Client: Which surface does this minibinder cover on the lipid/polyisoprenoid-binding YceI-like domain-containing protein from Actinomycetes?

Target: MSIPAATYAIDASHSEVAFTIRHAGIAKVRGRFTEFSGEIVVAEDLAASSANVTIAASSVDTGNAQRDGHLKTSDFFSVDERPEWTFVSSSASGSGDEFTLAGDLTINGITKPVELDVEYNGTNVDAYGVTRVGFSGTTEIAREAFGITWNAPLEAGGFLLGDKVKIFLEISATKA

Starting binder: SEEAIKAFEKEFEELKKKKDNLTATQFLDEAIKLFLDFRDKYGDEISEEDMDEIFNQAIDQASLMFRDELKELVRKRRQ

The predicted pose of the binder on its target:
Amino acid sequence: MSIPAATYAIDASHSEVAFTIRHAGIAKVRGRFTEFSGEIVVAEDLAASSANVTIAASSVDTGNAQRDGHLKTSDFFSVDERPEWTFVSSSASGSGDEFTLAGDLTINGITKPVELDVEYNGTNVDAYGVTRVGFSGTTEIAREAFGITWNAPLEAGGFLLGDKVKIFLEISATKA
Amino acid sequence: SEEAIKAFEKEFEELKKKKDNLTATQFLDEAIKLFLDFRDKYGDEISEEDMDEIFNQAIDQASLMFRDELKELVRKRRQ
Repeated sequence: MSIPAATYAIDASHSEVAFTIRHAGIAKVRGRFTEFSGEIVVAEDLAASSANVTIAASSVDTGNAQRDGHLKTSDFFSVDERPEWTFVSSSASGSGDEFTLAGDLTINGITKPVELDVEYNGTNVDAYGVTRVGFSGTTEIAREAFGITWNAPLEAGGFLLGDKVKIFLEISATKA
Repeated sequence: SEEAIKAFEKEFEELKKKKDNLTATQFLDEAIKLFLDFRDKYGDEISEEDMDEIFNQAIDQASLMFRDELKELVRKRRQ
């Protein structure tokens, strides 16, 4: 692992926290969160590295204002009561540029362990000596495990919204 | 194809006029069938992302039209 050891602040304006979920098994609903912050500590030993992230639930953006409004209600995120979602890492494992970052994800006041599949994308140092690192991450969660259970039954059986939510992260962070 | 999307929207508006004659699950089934016929016909002309959003907007509308009925049905099925 050749990532320069340092504390890095997530640069939300050059990062993306995105998700997809299936509609009727036919289509994807695509969304992102536009307001988040966090810190990544890269240690000499990968296993001692950590990350913590806070996401504003009200910043959900699926490209449809009516849908975004519904997501913010008690049917889904209840953003007035639970405005922040958090991820706090617990361990990192692996070698090379691809590794696993385990941690606790809190959504809707419910905390569950998750594992992120992370790829280190590289480091750039600008003319002013500011170091920037890039990471990509993916994981999957079950929204019902976090108490987000709104759905619609289908005539043929089953439900309109899938339980699996795929999460995609593109993170750019600068040395503190 | 803007004309194809407008044709779908017109057919969906016609389906909405039948709301009082359908249960929530019947309406969703009809909306899904309408979309699948549309996708079969125009799928090569419209990107996957745009096709997904056409479907999602129709289902969003149906979900709001039947919100109370759908909440009750979901509650019963999870019991």

Consultant: Its second and third helices cover the target's H23 to R30 stretch, mostly strand, along with the loop running from W150 to L160 and the helical R67. All structures and binding outcomes here are computed, not measured.

Client: Binder T25 touches target P153 and hydrogen-bonds to E155. Does T25V improve the design?

Consultant: It appears not; predicted binding barely changes, so the starting design remains the current lead. Valine still touches target E155, suggesting the hydrogen bond is dispensable.

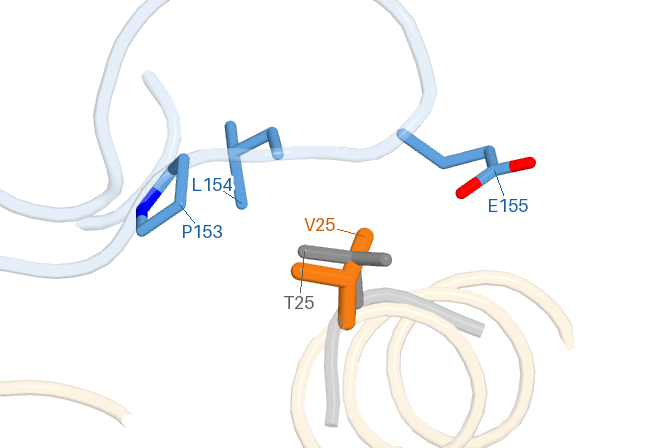
T25V beside target P153, L154 and E155, with the old side chain gray, the new one orange and target residues blue. The close-ups each come from a single predicted structure, whose polar contacts are dashed; a bond that most other predictions lack is treated as absent in the text.

Client: Binder L64 grazes target Q66, and V74 rests on target N151. Can I order L64M+V74N without losing binding?

Consultant: Yes, predicted binding improves greatly, making this the current lead. M64 settles against target Q66, while N74 meets target W150 and hydrogen-bonds to the N151 backbone. Binder R77 gains a bond to the target's T149 backbone, though T25 loses its bond. Anchoring the loop may help, but neither mutation is tested alone.

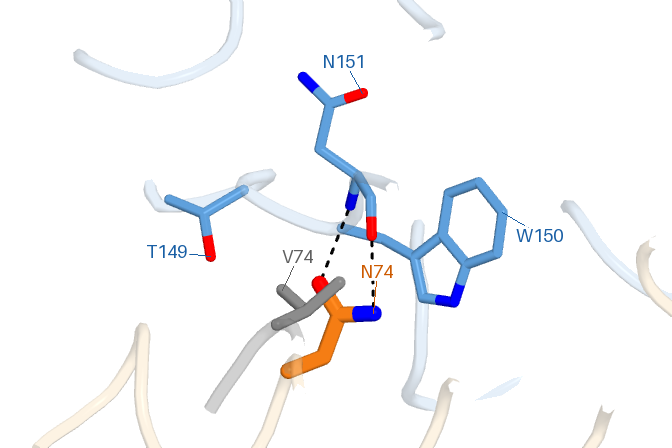
V74N near target T149, W150 and N151, with the old binder overlaid on the new pose.

Client: Binder N56 hydrogen-bonds to target H23 and the K28 backbone, and N74 to the target's N151 backbone. Is N56D+N74S stronger or weaker?

Consultant: Weaker, by prediction. S74 preserves asparagine's contacts, whereas D56 keeps target H23 and touches V29 but loses the K28 bond. Aspartate cannot donate a hydrogen bond to a backbone carbonyl, a plausible cause.

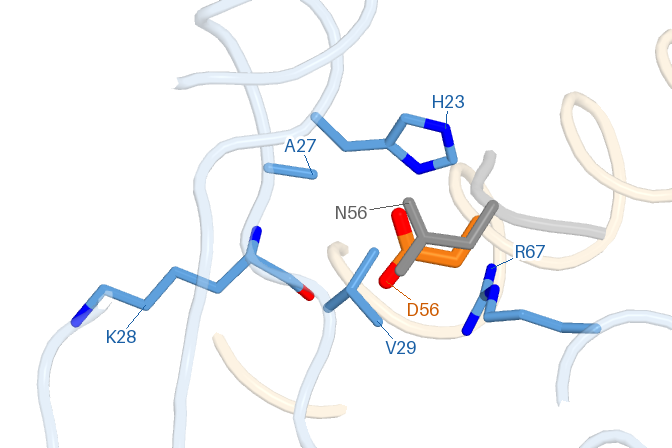
N56D among target H23, K28 and V29.

Client: Binder I59 lies against target H23 and L160. Does I59M leave binding unchanged?

Consultant: No, predicted binding goes up, and this becomes the current lead. Methionine has the same partners, so its flexible chain may simply fit better. Elsewhere, binder L28 gains target L154, while binder L36 leaves target I26.

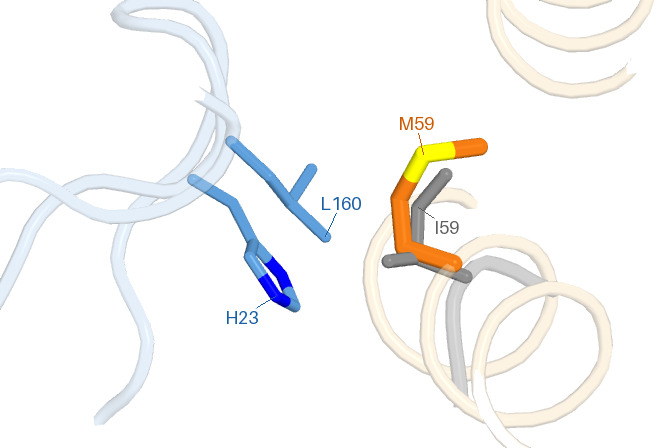
I59M with target H23 and L160.

Client: Binder I32 touches target L154, F35 touches target I26, and Q57 skims target N64 and R67. Is it true that I32Y+F35T+Q57W leaves binding unaffected?

Consultant: No, modelled binding drops sharply. Y32 shifts to target A24 and I26, T35 and W57 find no lasting partner, and binder M59 loses target H23. Removing the aromatic cover over target I26 may hurt, though the three effects cannot be separated.

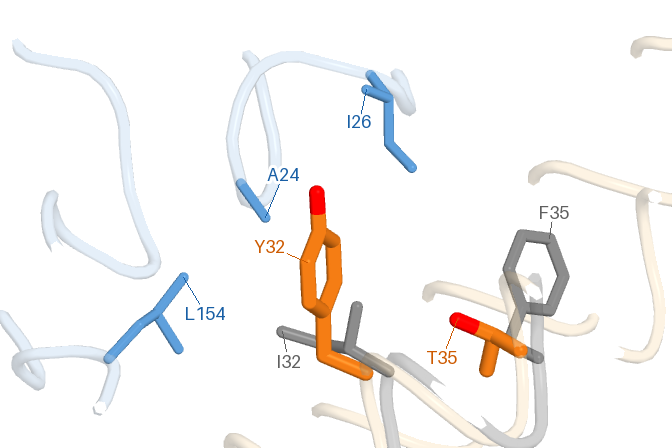
I32Y+F35T near target A24, I26 and L154.

Client: Binder T25 now touches target L154 and E155, L28 also meets L154, and R78 brushes target S74, D75 and T149. Does T25V+L28I+R78N bind more tightly or more loosely than the current lead?

Consultant: More tightly in the predictions, so all three carry forward. V25 contacts target P153 and E155, and N78 hydrogen-bonds to target T149, although binder I28 and I32 make little contact with target L154. Since T25V alone is neutral earlier, the new bond is a plausible but unproven cause.

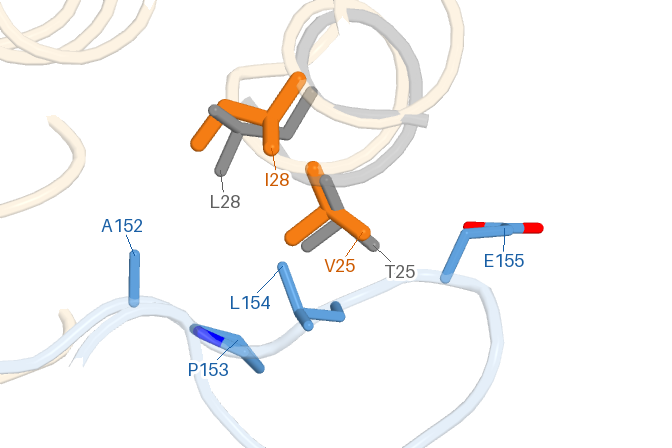
T25V+L28I along target A152, P153, L154 and E155.

Client: Binder E53 forms a salt bridge with target R67, and S63 touches target W150. Is the binder improved by E53D+S63T?

Consultant: It appears not; computed binding is similar, and the current lead stays. T63 keeps target W150, while the shorter D53 loses the bridge, which seems to matter little.

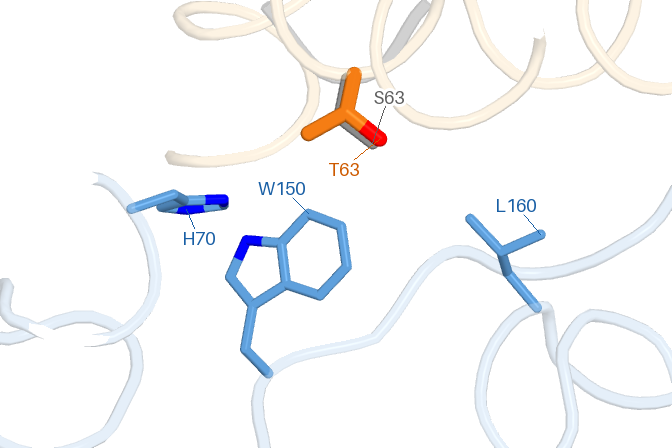
S63T near target H70, W150 and L160.

Client: Binder D29, E49 and S63 touch target E155, R30 and W150, respectively. Can I order D29G+E49L+S63T without sacrificing binding?

Consultant: Yes, binding is expected to hold steady, though the variant is not adopted. G29 hardly reaches target E155, while L49 and T63 retain their partners. Neither acidic group seems essential.

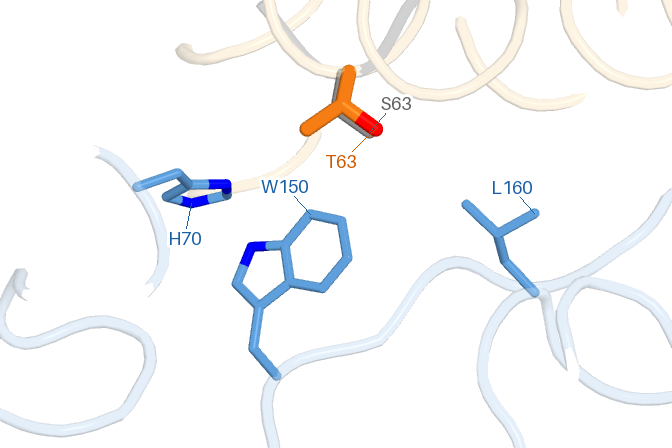
S63T beside target H70, W150 and L160.

Client: Binder S63 touches target W150, binder R67 now has no stable partner, and L73 meets target P153. Is S63T+R67L+L73M stronger or weaker?

Consultant: Neither; predicted binding is about equal, so the current lead stands. T63 and M73 keep their partners and L67 reaches target H70. Contacts with target R67, A152 and F159 disappear, perhaps offsetting that gain.

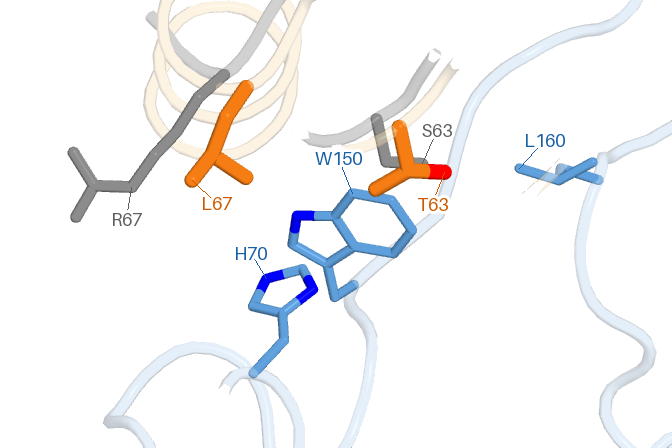
S63T+R67L with target H70, W150 and L160.

Client: Binder N56 bonds to target H23 and the K28 backbone, while Q57 grazes target N64 and R67. Does N56D+Q57N leave binding unchanged?

Consultant: No, modelled binding goes down. N57 gains hydrogen bonds to target N64 and R67, but D56 loses the backbone bond and binder E53 its salt bridge. The new bonds apparently cannot compensate.

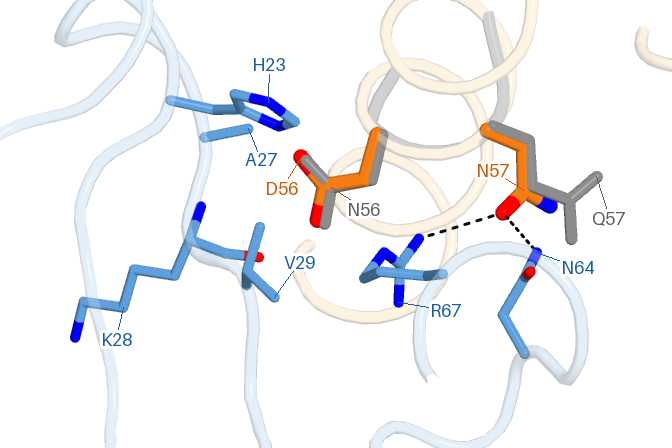
N56D+Q57N among target H23, K28, N64 and R67.

Client: Is it true that N56D alone, at that same site against target H23, K28 and V29, leaves binding unaffected?

Consultant: No, predicted binding drops. D56 retains target H23 and V29, and only the K28 backbone bond disappears. This isolates the mutation and supports the inference that the site wants asparagine's hydrogen-bond donor, although the added charge may also cost something.

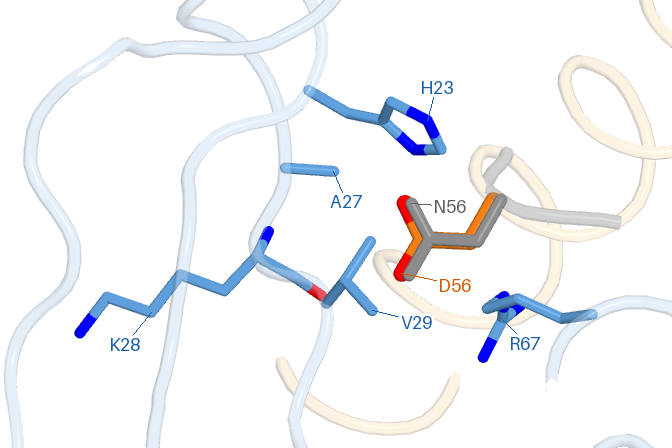
N56D beside target H23, K28 and V29.

Client: Binder K6, in the first helix, has no lasting target contact. Does K6R bind more tightly or more loosely?

Consultant: Neither; it is predicted to bind about as well and is not kept. Arginine makes no lasting contact either.

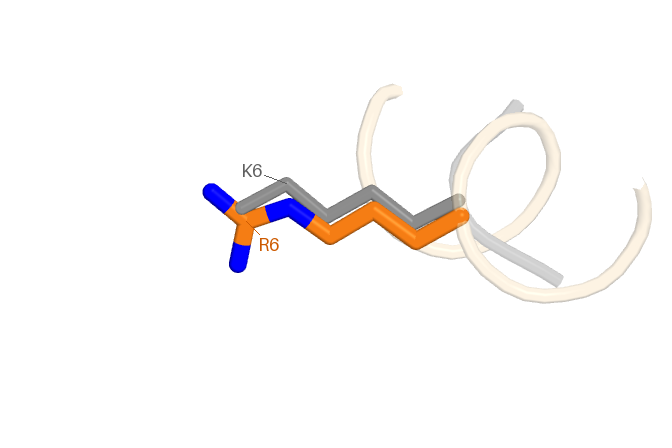
K6R, with no target residue close enough to draw.

Client: Binder D52 and D60 form salt bridges with target R30 and R67, respectively, and F55 covers target H23, A24, I26 and A27. Does D52W+F55Q+D60E improve things?

Consultant: It appears not; predicted binding worsens greatly. W52 lies against target A27, K28 and R30, and E60 hydrogen-bonds to target H70, but both bridges vanish. Q55 only skims phenylalanine's patch. Lost charge pairing and lost nonpolar packing could both contribute.

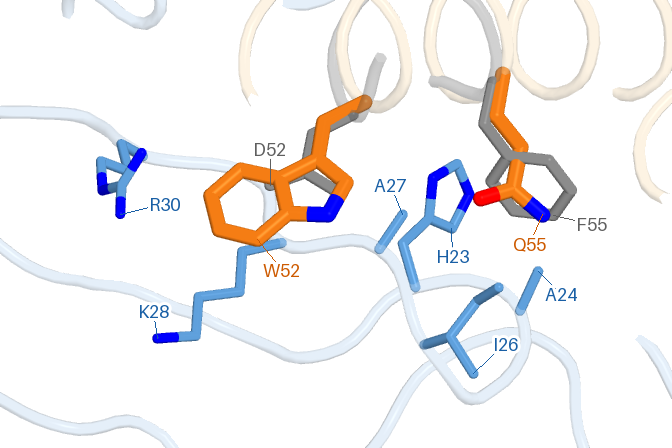
D52W+F55Q against target H23, A24, I26, A27, K28 and R30.

Client: Binder N56 bonds to target H23 and K28, S63 touches target W150, and N74 bonds to target N151. Can I order N56Y+S63V+N74T without losing binding?

Consultant: No, binding is expected to fall steeply. V63 and T74 preserve their contacts, but Y56 loses both hydrogen bonds and lies against target V29 and R67. Binder D52 and E53 lose their salt bridges, despite gains elsewhere. Tyrosine's bulk is the likeliest cause, though it is not isolated.

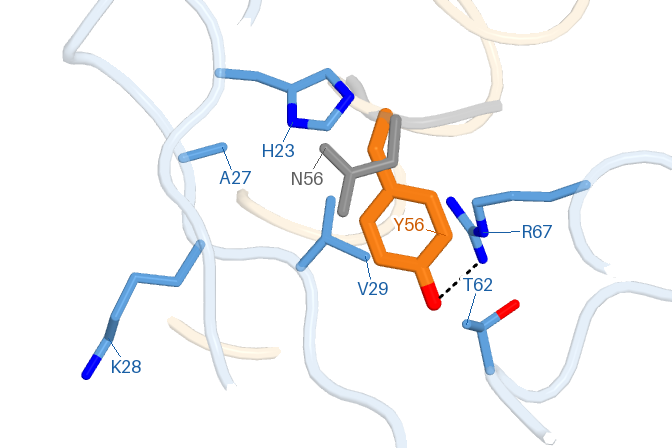
N56Y among target H23, K28, V29 and R67.

Client: Binder K71 has no persistent target contact. Is K71R stronger or weaker?

Consultant: Neither; computed binding is about equal, and the current lead stays. R71 forms a salt bridge with target D75, whose benefit may be cancelled by the cost of shedding water.

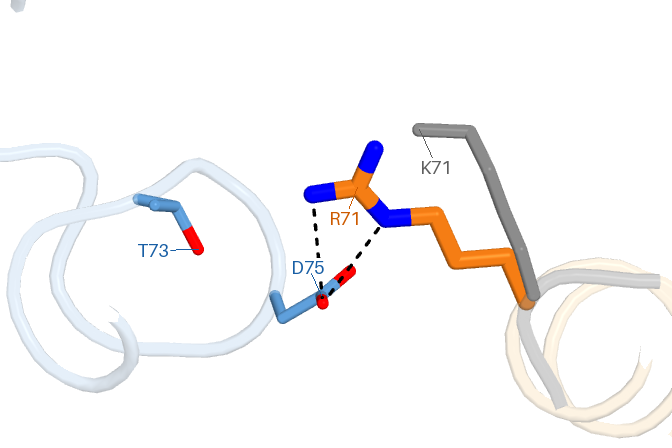
K71R near target T73 and D75.

Client: Binder D52 touches target A27 and K28 and pairs with R30, while M59 meets target H23 and L160. Does D52Y+M59N leave binding unchanged?

Consultant: No, predicted binding goes far down. Y52 keeps target A27 and K28 but loses the salt bridge, and the shorter, polar N59 retains only target L160. Either loss could be responsible.

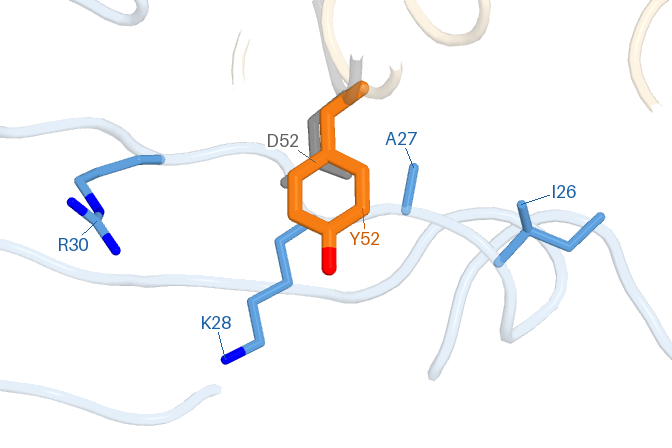
D52Y beside target I26, A27, K28 and R30.

Client: Which design comes out best overall?

Consultant: The one carrying T25V+L28I+I59M+L64M+V74N+R78N. It is predicted to bind far better than the start, with a confidently modelled interface.

Final binder: SEEAIKAFEKEFEELKKKKDNLTAVQFIDEAIKLFLDFRDKYGDEISEEDMDEIFNQAMDQASMMFRDELKELNRKRNQ

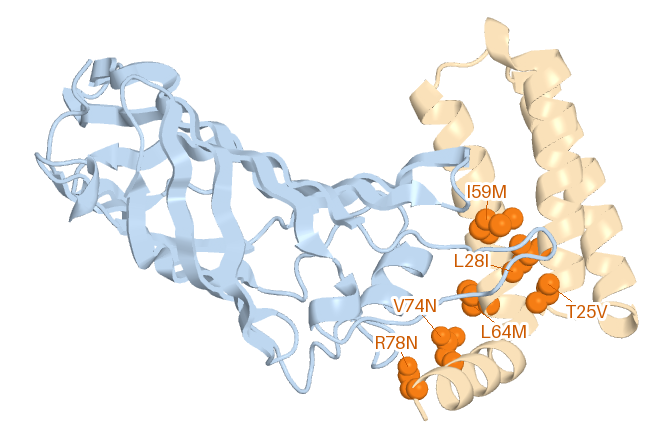
The final complex, with the target pale blue, the binder pale orange and side chains changed from the start as orange spheres.

Client: What does this target want from a binder?

Consultant: Along the target's strand, the predictions favor binder N56 for its backbone hydrogen bond and flexible, nonpolar M59 against target H23 and L160. Single mutations support both. Combined changes suggest keeping binder D52 acidic opposite target R30, F35 and F55 aromatic around target I26, and D60 paired with target R67.

Along the target's loop, they favor the amides of binder N74 and N78, bonding to target N151 and T149, accompanied by nonpolar V25 on the loop and M64 on target Q66. Their individual shares remain uncertain. Binder positions 29, 49, 53, 63 and 73 appear more tolerant.

The predictions argue against aspartate at binder position 56 and, less directly, against bulky aromatics at 52 or 56 and polar replacements at 35, 55 or 59. An extra salt bridge or hydrogen bond does not by itself ensure better predicted binding.